# Designing a helical minibinder for an MmcQ-like protein

The site on this MmcQ-like protein posed a mixed chemical problem. Aromatic rings and methionines lay among charged side chains, so a binder had to cover greasy surface while leaving the polar groups with partners or with access to water.

Target sequence: MPDAEDVRRIALSLPDTTEKVAWSMPTFRVAGKMFATLPEDETSIAVRCPKEERDELALAEPEKFWIAGHEAQFAWVRVRLAALEDEGELRDILADSWRQAAPPRLLEAHPRLGLPPEEARSGRSPRP

Starting binder, 63 residues: QQEEEEEEEKEEVMVMAESFKAMSLSRLQKLYERIKKQEKHSSKAARLLLKILKELIKEKKKQ

All structures here were modelled, and every effect on binding is a prediction rather than a measurement.

The binder's first helix supplied most of the starting interface. Its glutamates paired with target Arg29 and Arg48, while its nonpolar residues lay against target Trp23, Met25, Met34, Phe74 and Trp76. The second and third helices also reached target Trp23. Each step mutated the parent, meaning the best binder up to that point.

## Glu12Asp + Met14Arg + Ser19Asn

Glu12Asp + Met14Arg + Ser19Asn was worth a look, because it left predicted binding about where it was. On the binder's first helix, Asp12 kept the salt bridge to target Arg29, and Arg14 lay against target His70 and Phe74 as methionine had. Binder Asn19 added a hydrogen bond to target Thr37, but binder Glu18 lost one to target His70 and binder Met16 left target Met25. Gains and losses may have cancelled, and the parent was kept.

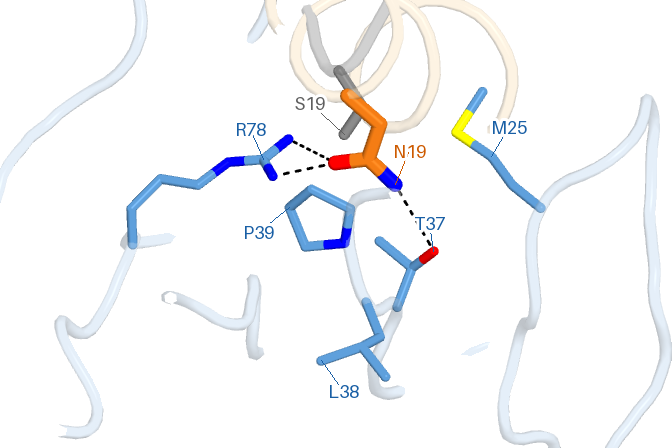
Ser19Asn, with the old side chain in gray, the new one in orange, and target residues including Thr37 and Arg78 in blue. These views use one predicted model apiece and draw its polar contacts as dashes; the discussion ignores those that don't recur across predictions.

## Met14Tyr

Met14Tyr against the parent was a tie in predicted binding. The ring covered the same target residues as methionine, His70 and Phe74, and binder Leu31 gained contact with target Trp23. An aromatic side chain seemed to offer little extra here, and it was not adopted.

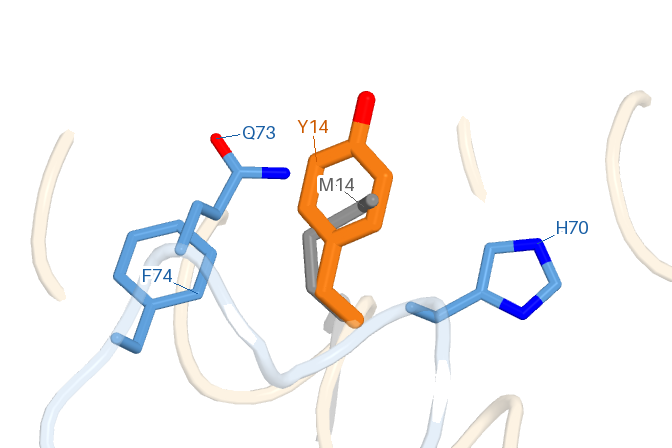
Met14Tyr beside target His70, Gln73 and Phe74.

## Glu12Tyr + Met14Gln + Arg34Phe

When Glu12Tyr + Met14Gln + Arg34Phe went into the binder, predicted affinity fell. The variant could not be placed reliably on the target, so its contacts offered no explanation. Removing the charge that paired with target Arg29, or the side chain that hydrogen-bonded to target Ser24, could have contributed. The parent stayed.

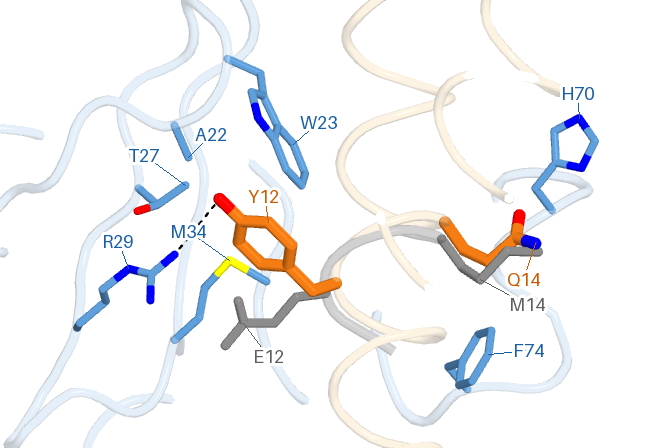
Glu12Tyr and Met14Gln with target Arg29, Met34, His70 and Phe74.

## Ser19Asn + Arg34Glu + Leu49Val

Applied to this binder, Ser19Asn + Arg34Glu + Leu49Val was predicted to be strongly beneficial, and the variant became the parent. Binder Asn19 kept serine's hydrogen bond to target Arg78 and added one to target Thr37, as suits an amide that can both donate and accept. Binder Glu34, on the second helix, gave up arginine's bond to target Ser24, while Val49, on the third, stayed against target Trp23.

Packing also spread: binder Met16 reached target Thr37, binder Phe20 reached target Trp23, and binder Met23 reached target Met25. Asn19 had made the same bonds in the first step without a net gain, so the credit belonged to the combination.

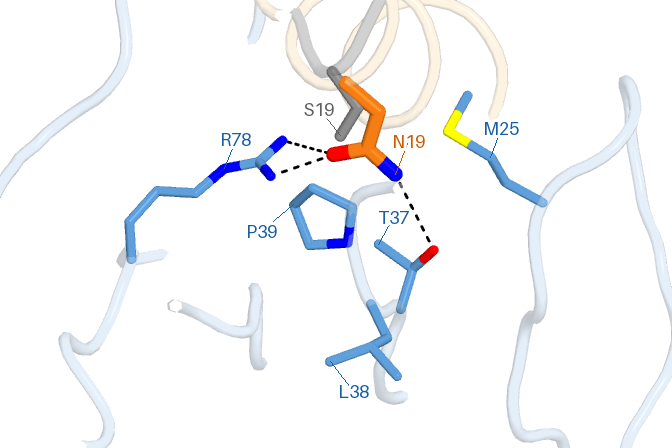
Ser19Asn among target Met25, Thr37, Pro39 and Arg78.

## Asn19Met

Asn19Met deserved attention, because it severely impaired predicted binding. Methionine still touched target Met25, Pro39 and Arg78, but could not replace the amide's hydrogen bonds to Thr37 and Arg78. Binder Met16 also lost contact with target Thr27 and Thr37. This single mutation suggested that the spot needed a polar partner as well as filling, and Asn19 was retained.

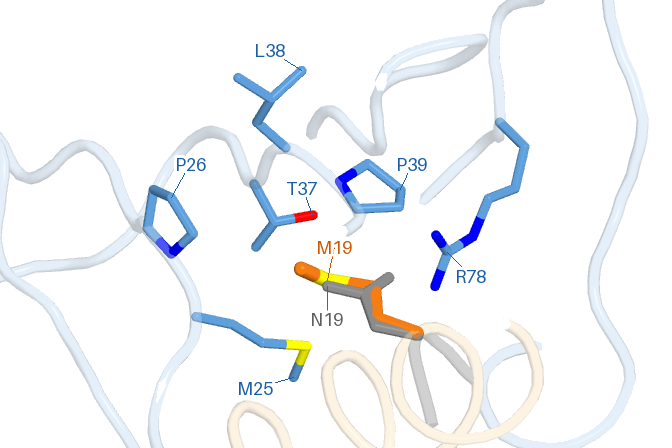
Asn19Met among target Met25, Thr37, Pro39 and Arg78.

## Met14Asn + Glu18His + Ala46Tyr

Between Met14Asn + Glu18His + Ala46Tyr and the parent, the predicted advantage went to the parent by a wide margin. The losses centred on target His70: binder His18 lacked glutamate's hydrogen bonds to its backbone and side chain, and binder Asn14 and Lys21 no longer rested against it. Binder Tyr46 touched target Trp23, as alanine had. Releasing His70 was a plausible cause, though no mutation was tested alone.

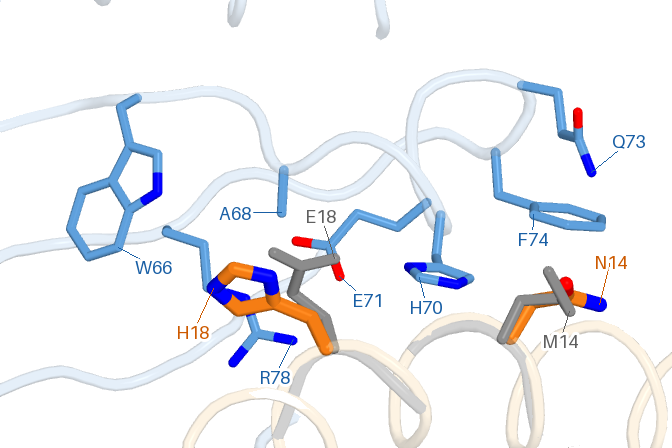
Glu18His and Met14Asn near target Ala68, His70, Phe74 and Arg78.

## Glu8Leu + Glu11Gln + Val15Ser

With Glu8Leu + Glu11Gln + Val15Ser in the binder, computed affinity fell sharply. Both glutamates had formed salt bridges with target Arg48, which their neutral replacements could not do. Binder Gln11 also lost the hydrogen bond to target Trp76, and the small, polar Ser15 gave up valine's packing against target Met34 and Trp76. Charge pairing and nonpolar cover disappeared together, so their shares could not be separated. The variant was dropped.

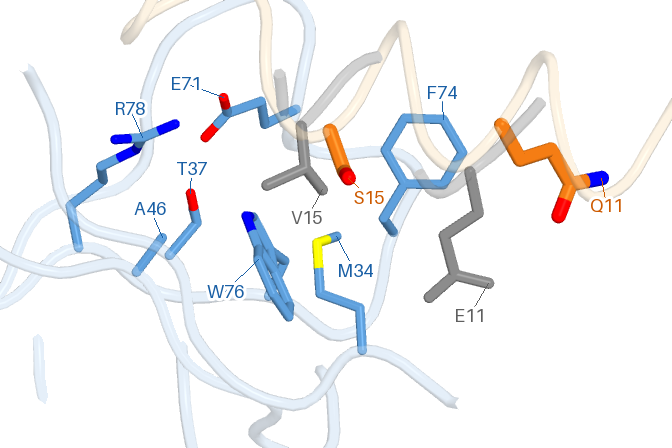
Val15Ser and Glu11Gln with target Met34, Phe74, Trp76 and Arg78.

## Asn19Gln + Phe20Trp + Arg27Lys

On this parent, Asn19Gln + Phe20Trp + Arg27Lys was predicted to be highly detrimental and was not carried forward. Binder Gln19, one carbon longer than asparagine, kept the hydrogen bond to target Thr37 but lost the one to Arg78. Binder Met16 also came away from target Thr27 and Thr37. The new Trp20 and Lys27 preserved their predecessors' contacts, which pointed tentatively to position 19.

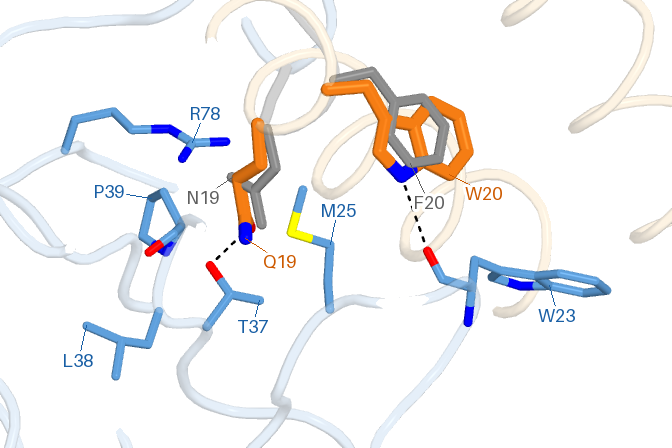
Asn19Gln and Phe20Trp with target Trp23, Met25, Thr37 and Arg78.

## Met16Leu + Ala22Leu + Leu31Phe

Met16Leu + Ala22Leu + Leu31Phe merited a look, because it improved predicted binding. The binder's branched Leu16 kept methionine's contacts with target Trp23, Met25, Thr27 and Thr37 and added target Ala22. The other two positions had only grazed the target, and larger side chains closed the gaps: binder Leu22 met target Pro39 and Asp41, and binder Phe31 met target Trp23 and Ser24.

Fuller packing against these loops probably outweighed the lost contact between binder Met23 and target Met25. All three mutations passed into the new parent.

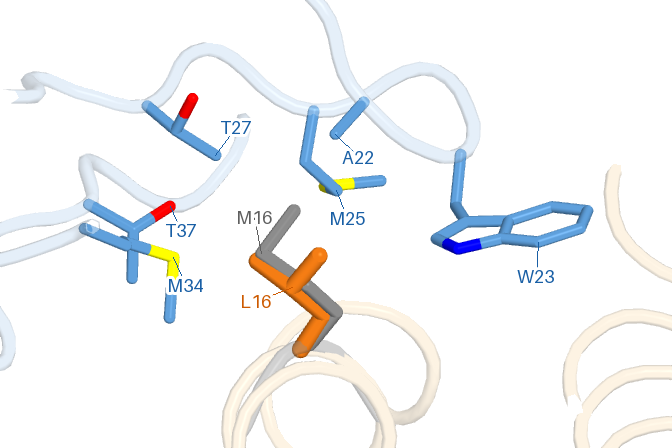
Met16Leu among target Ala22, Trp23, Met25, Thr27 and Thr37.

## Glu7Ala + Met14Gly + Phe31Leu

Set against Glu7Ala + Met14Gly + Phe31Leu, the parent held a large advantage in modelled binding. Binder Gly14 had no side chain to cover target His70 and Phe74, and glycine also tends to destabilize helices. Binder Leu31 scarcely reached target Trp23 and Ser24, while Ala7 lost only a glancing contact with target Phe74. A few contacts gained elsewhere apparently did not compensate.

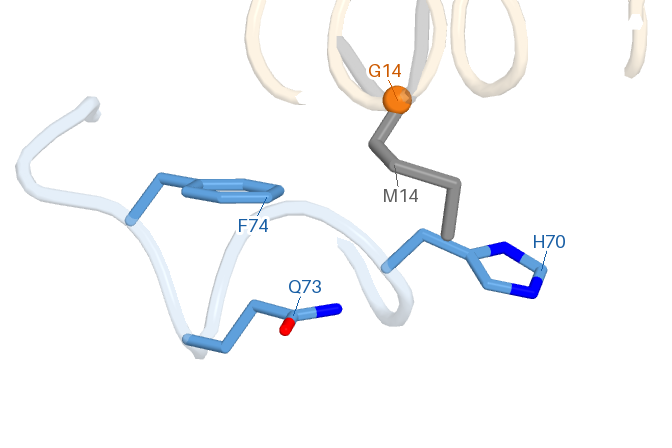
Met14Gly beside target His70, Gln73 and Phe74.

## Glu7Ala + Phe31Leu + Ala46Gly

When Glu7Ala + Phe31Leu + Ala46Gly was introduced, expected affinity fell, and the parent stayed. Target Trp23 lost close packing from binder positions 16, 31 and 46, one on each helix, and uncovering its ring probably explained the decline. This step shared two mutations with the previous one, so the steeper fall there suggested that glycine cost more at binder position 14 than at 46.

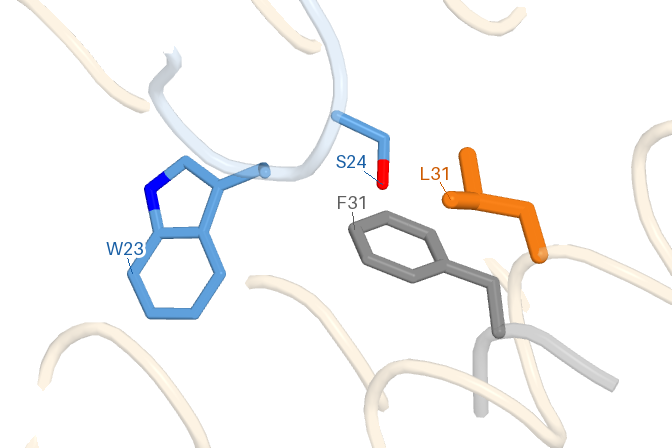
Phe31Leu beside target Trp23 and Ser24.

## Phe20Trp

Applied alone, Phe20Trp was predicted to benefit binding, and it joined the parent. Tryptophan kept phenylalanine's packing against target Trp23 and Met25 and added a hydrogen bond to the backbone of Trp23. Its ring NH, a donor that phenylalanine lacks, was the likely reason for the gain. The same mutation had appeared in a losing trio on an earlier parent, showing how a group can conceal a useful change.

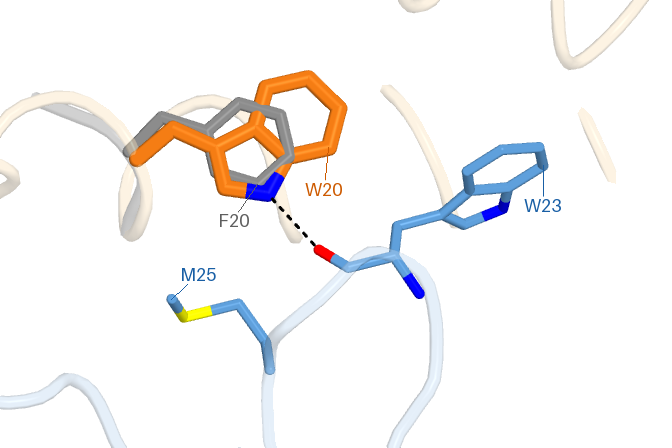
Phe20Trp beside target Trp23 and Met25.

## Lys36Arg

Lys36Arg was of interest because it hardly moved predicted binding. Neither side chain at this second-helix position made lasting contact with the target, and the swap preserved the positive charge. The parent kept its lysine.

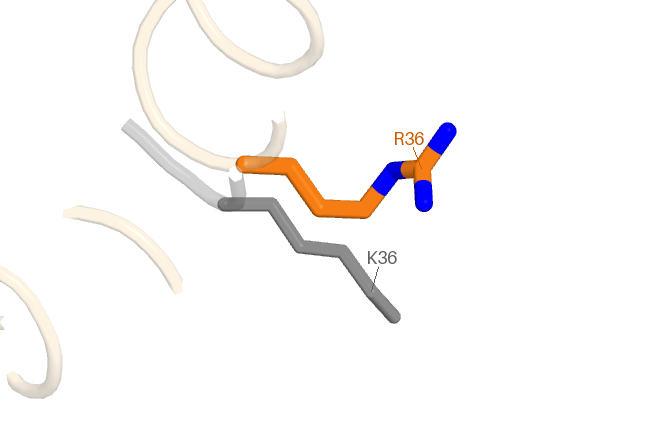
Lys36Arg, with no target residue near enough to be drawn.

## Met14Tyr

Met14Tyr against the current parent came out as a predicted tie. Tyrosine again took over methionine's contacts with target His70 and Phe74, while binder Leu16 lost touch with target Met34. Ties on two different parents suggested that this patch accepted either a flexible chain or a ring. Met14 remained.

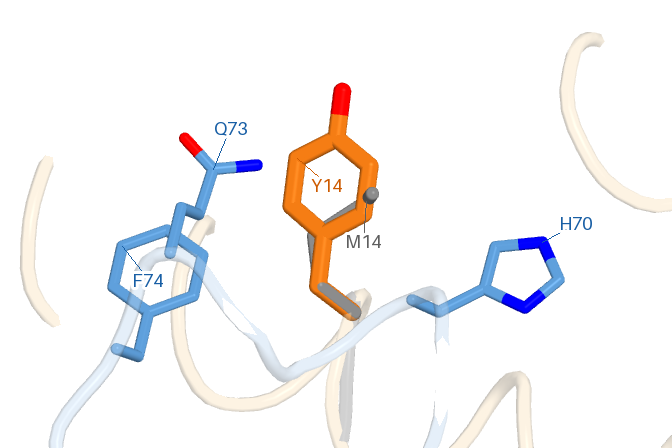
Met14Tyr with target His70, Gln73 and Phe74.

## Val15Met

When Val15Met was put into the binder, computed affinity dropped. The residue's backbone still hydrogen-bonded to target Arg78, but its side chain traded target Met34 for Phe74. Nearby, binder Leu16 left target Met34, binder Ala17 left target His70, and binder Glu18 lost its bond to the His70 backbone. The longer side chain may have disturbed how the helix sat, and valine was kept.

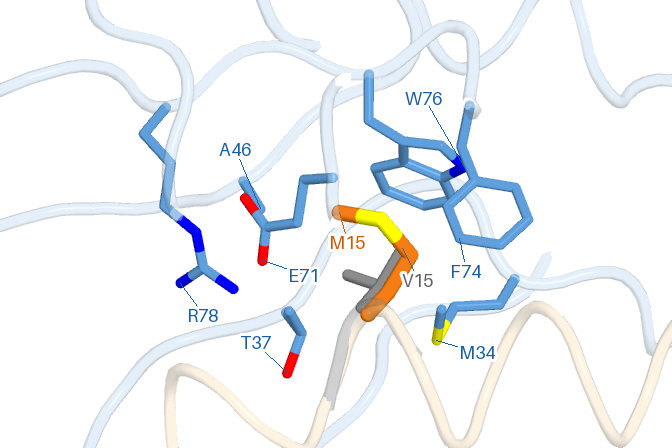
Val15Met among target Met34, Glu71, Phe74, Trp76 and Arg78.

## Arg27Lys

In this binder, Arg27Lys was predicted to be neutral and was not adopted. Lysine preserved the salt bridge to target Glu40 but lost the hydrogen bond to target Ser24, suggesting that charge mattered more. With Phe20Trp favorable alone and Arg27Lys neutral, Asn19Gln became the likeliest cause of their joint loss, although the parents differed.

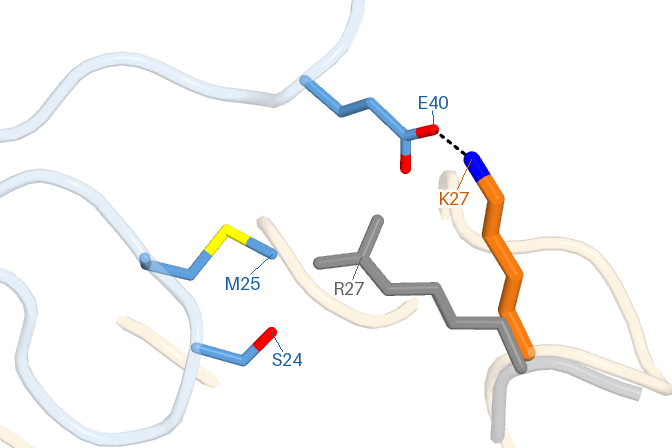
Arg27Lys near target Ser24, Met25 and Glu40.

## Glu7Asn + Glu11Pro + Lys21Arg

Glu7Asn + Glu11Pro + Lys21Arg was worth examining, because it greatly weakened predicted binding. Binder Pro11 lost the salt bridge to target Arg48 and both the packing and the hydrogen bond with target Trp76. Proline also lacks the backbone NH that a helix relies on. Together these effects probably outweighed a new hydrogen bond from binder Arg21 to target His70, and the parent stood.

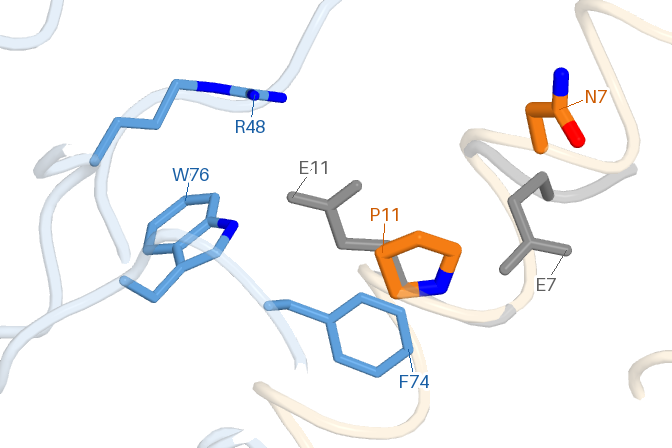
Glu11Pro and Glu7Asn near target Arg48, Phe74 and Trp76.

## The resulting binder

The best design carried Met16Leu + Ser19Asn + Phe20Trp + Ala22Leu + Leu31Phe + Arg34Glu + Leu49Val. It was predicted to bind far better than the starting binder, and its interface was modelled with confidence.

Final sequence: QQEEEEEEEKEEVMVLAENWKLMSLSRLQKFYEEIKKQEKHSSKAARLVLKILKELIKEKKKQ

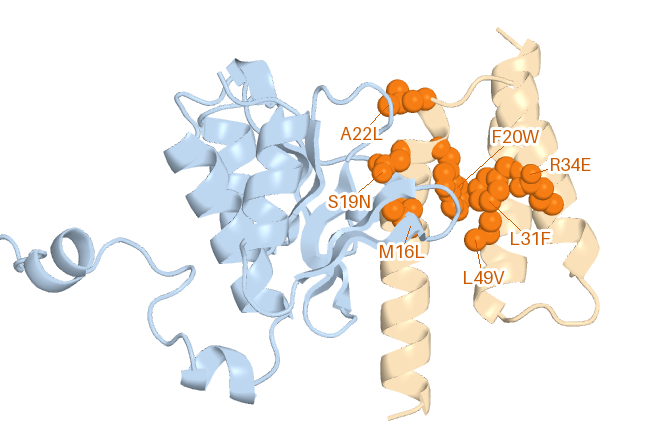
The whole final complex, with the target in pale blue, the binder in pale orange and the side chains that differ from the start as orange spheres.

## What the predictions favored

Along the binder's first helix, the predictions favored precisely placed polar groups. Acidic residues at 8 and 11 faced target Arg48, another at 12 faced target Arg29, and binder Glu18 held target His70. At binder position 19, asparagine bridged target Thr37 and Arg78, which serine, methionine and glutamine did not. On the second helix, either arginine or lysine at 27 served target Glu40.

Between these anchors, the favored binder had a compact valine at 15, leucines at 16 and 22, and a side chain such as methionine or tyrosine at 14 to span target His70 and Phe74. It surrounded target Trp23 from all three helices, with Trp20 supplying both a ring and a hydrogen bond, supported by Phe31, Ile35, Ala46 and Val49.

The clearest changes to avoid were methionine at binder position 15 or 19, each tested alone. Combined mutations also argued against removing the glutamates at 8, 11 and 18, placing glycine or proline in the binding face of the first helix, and thinning the cover around target Trp23.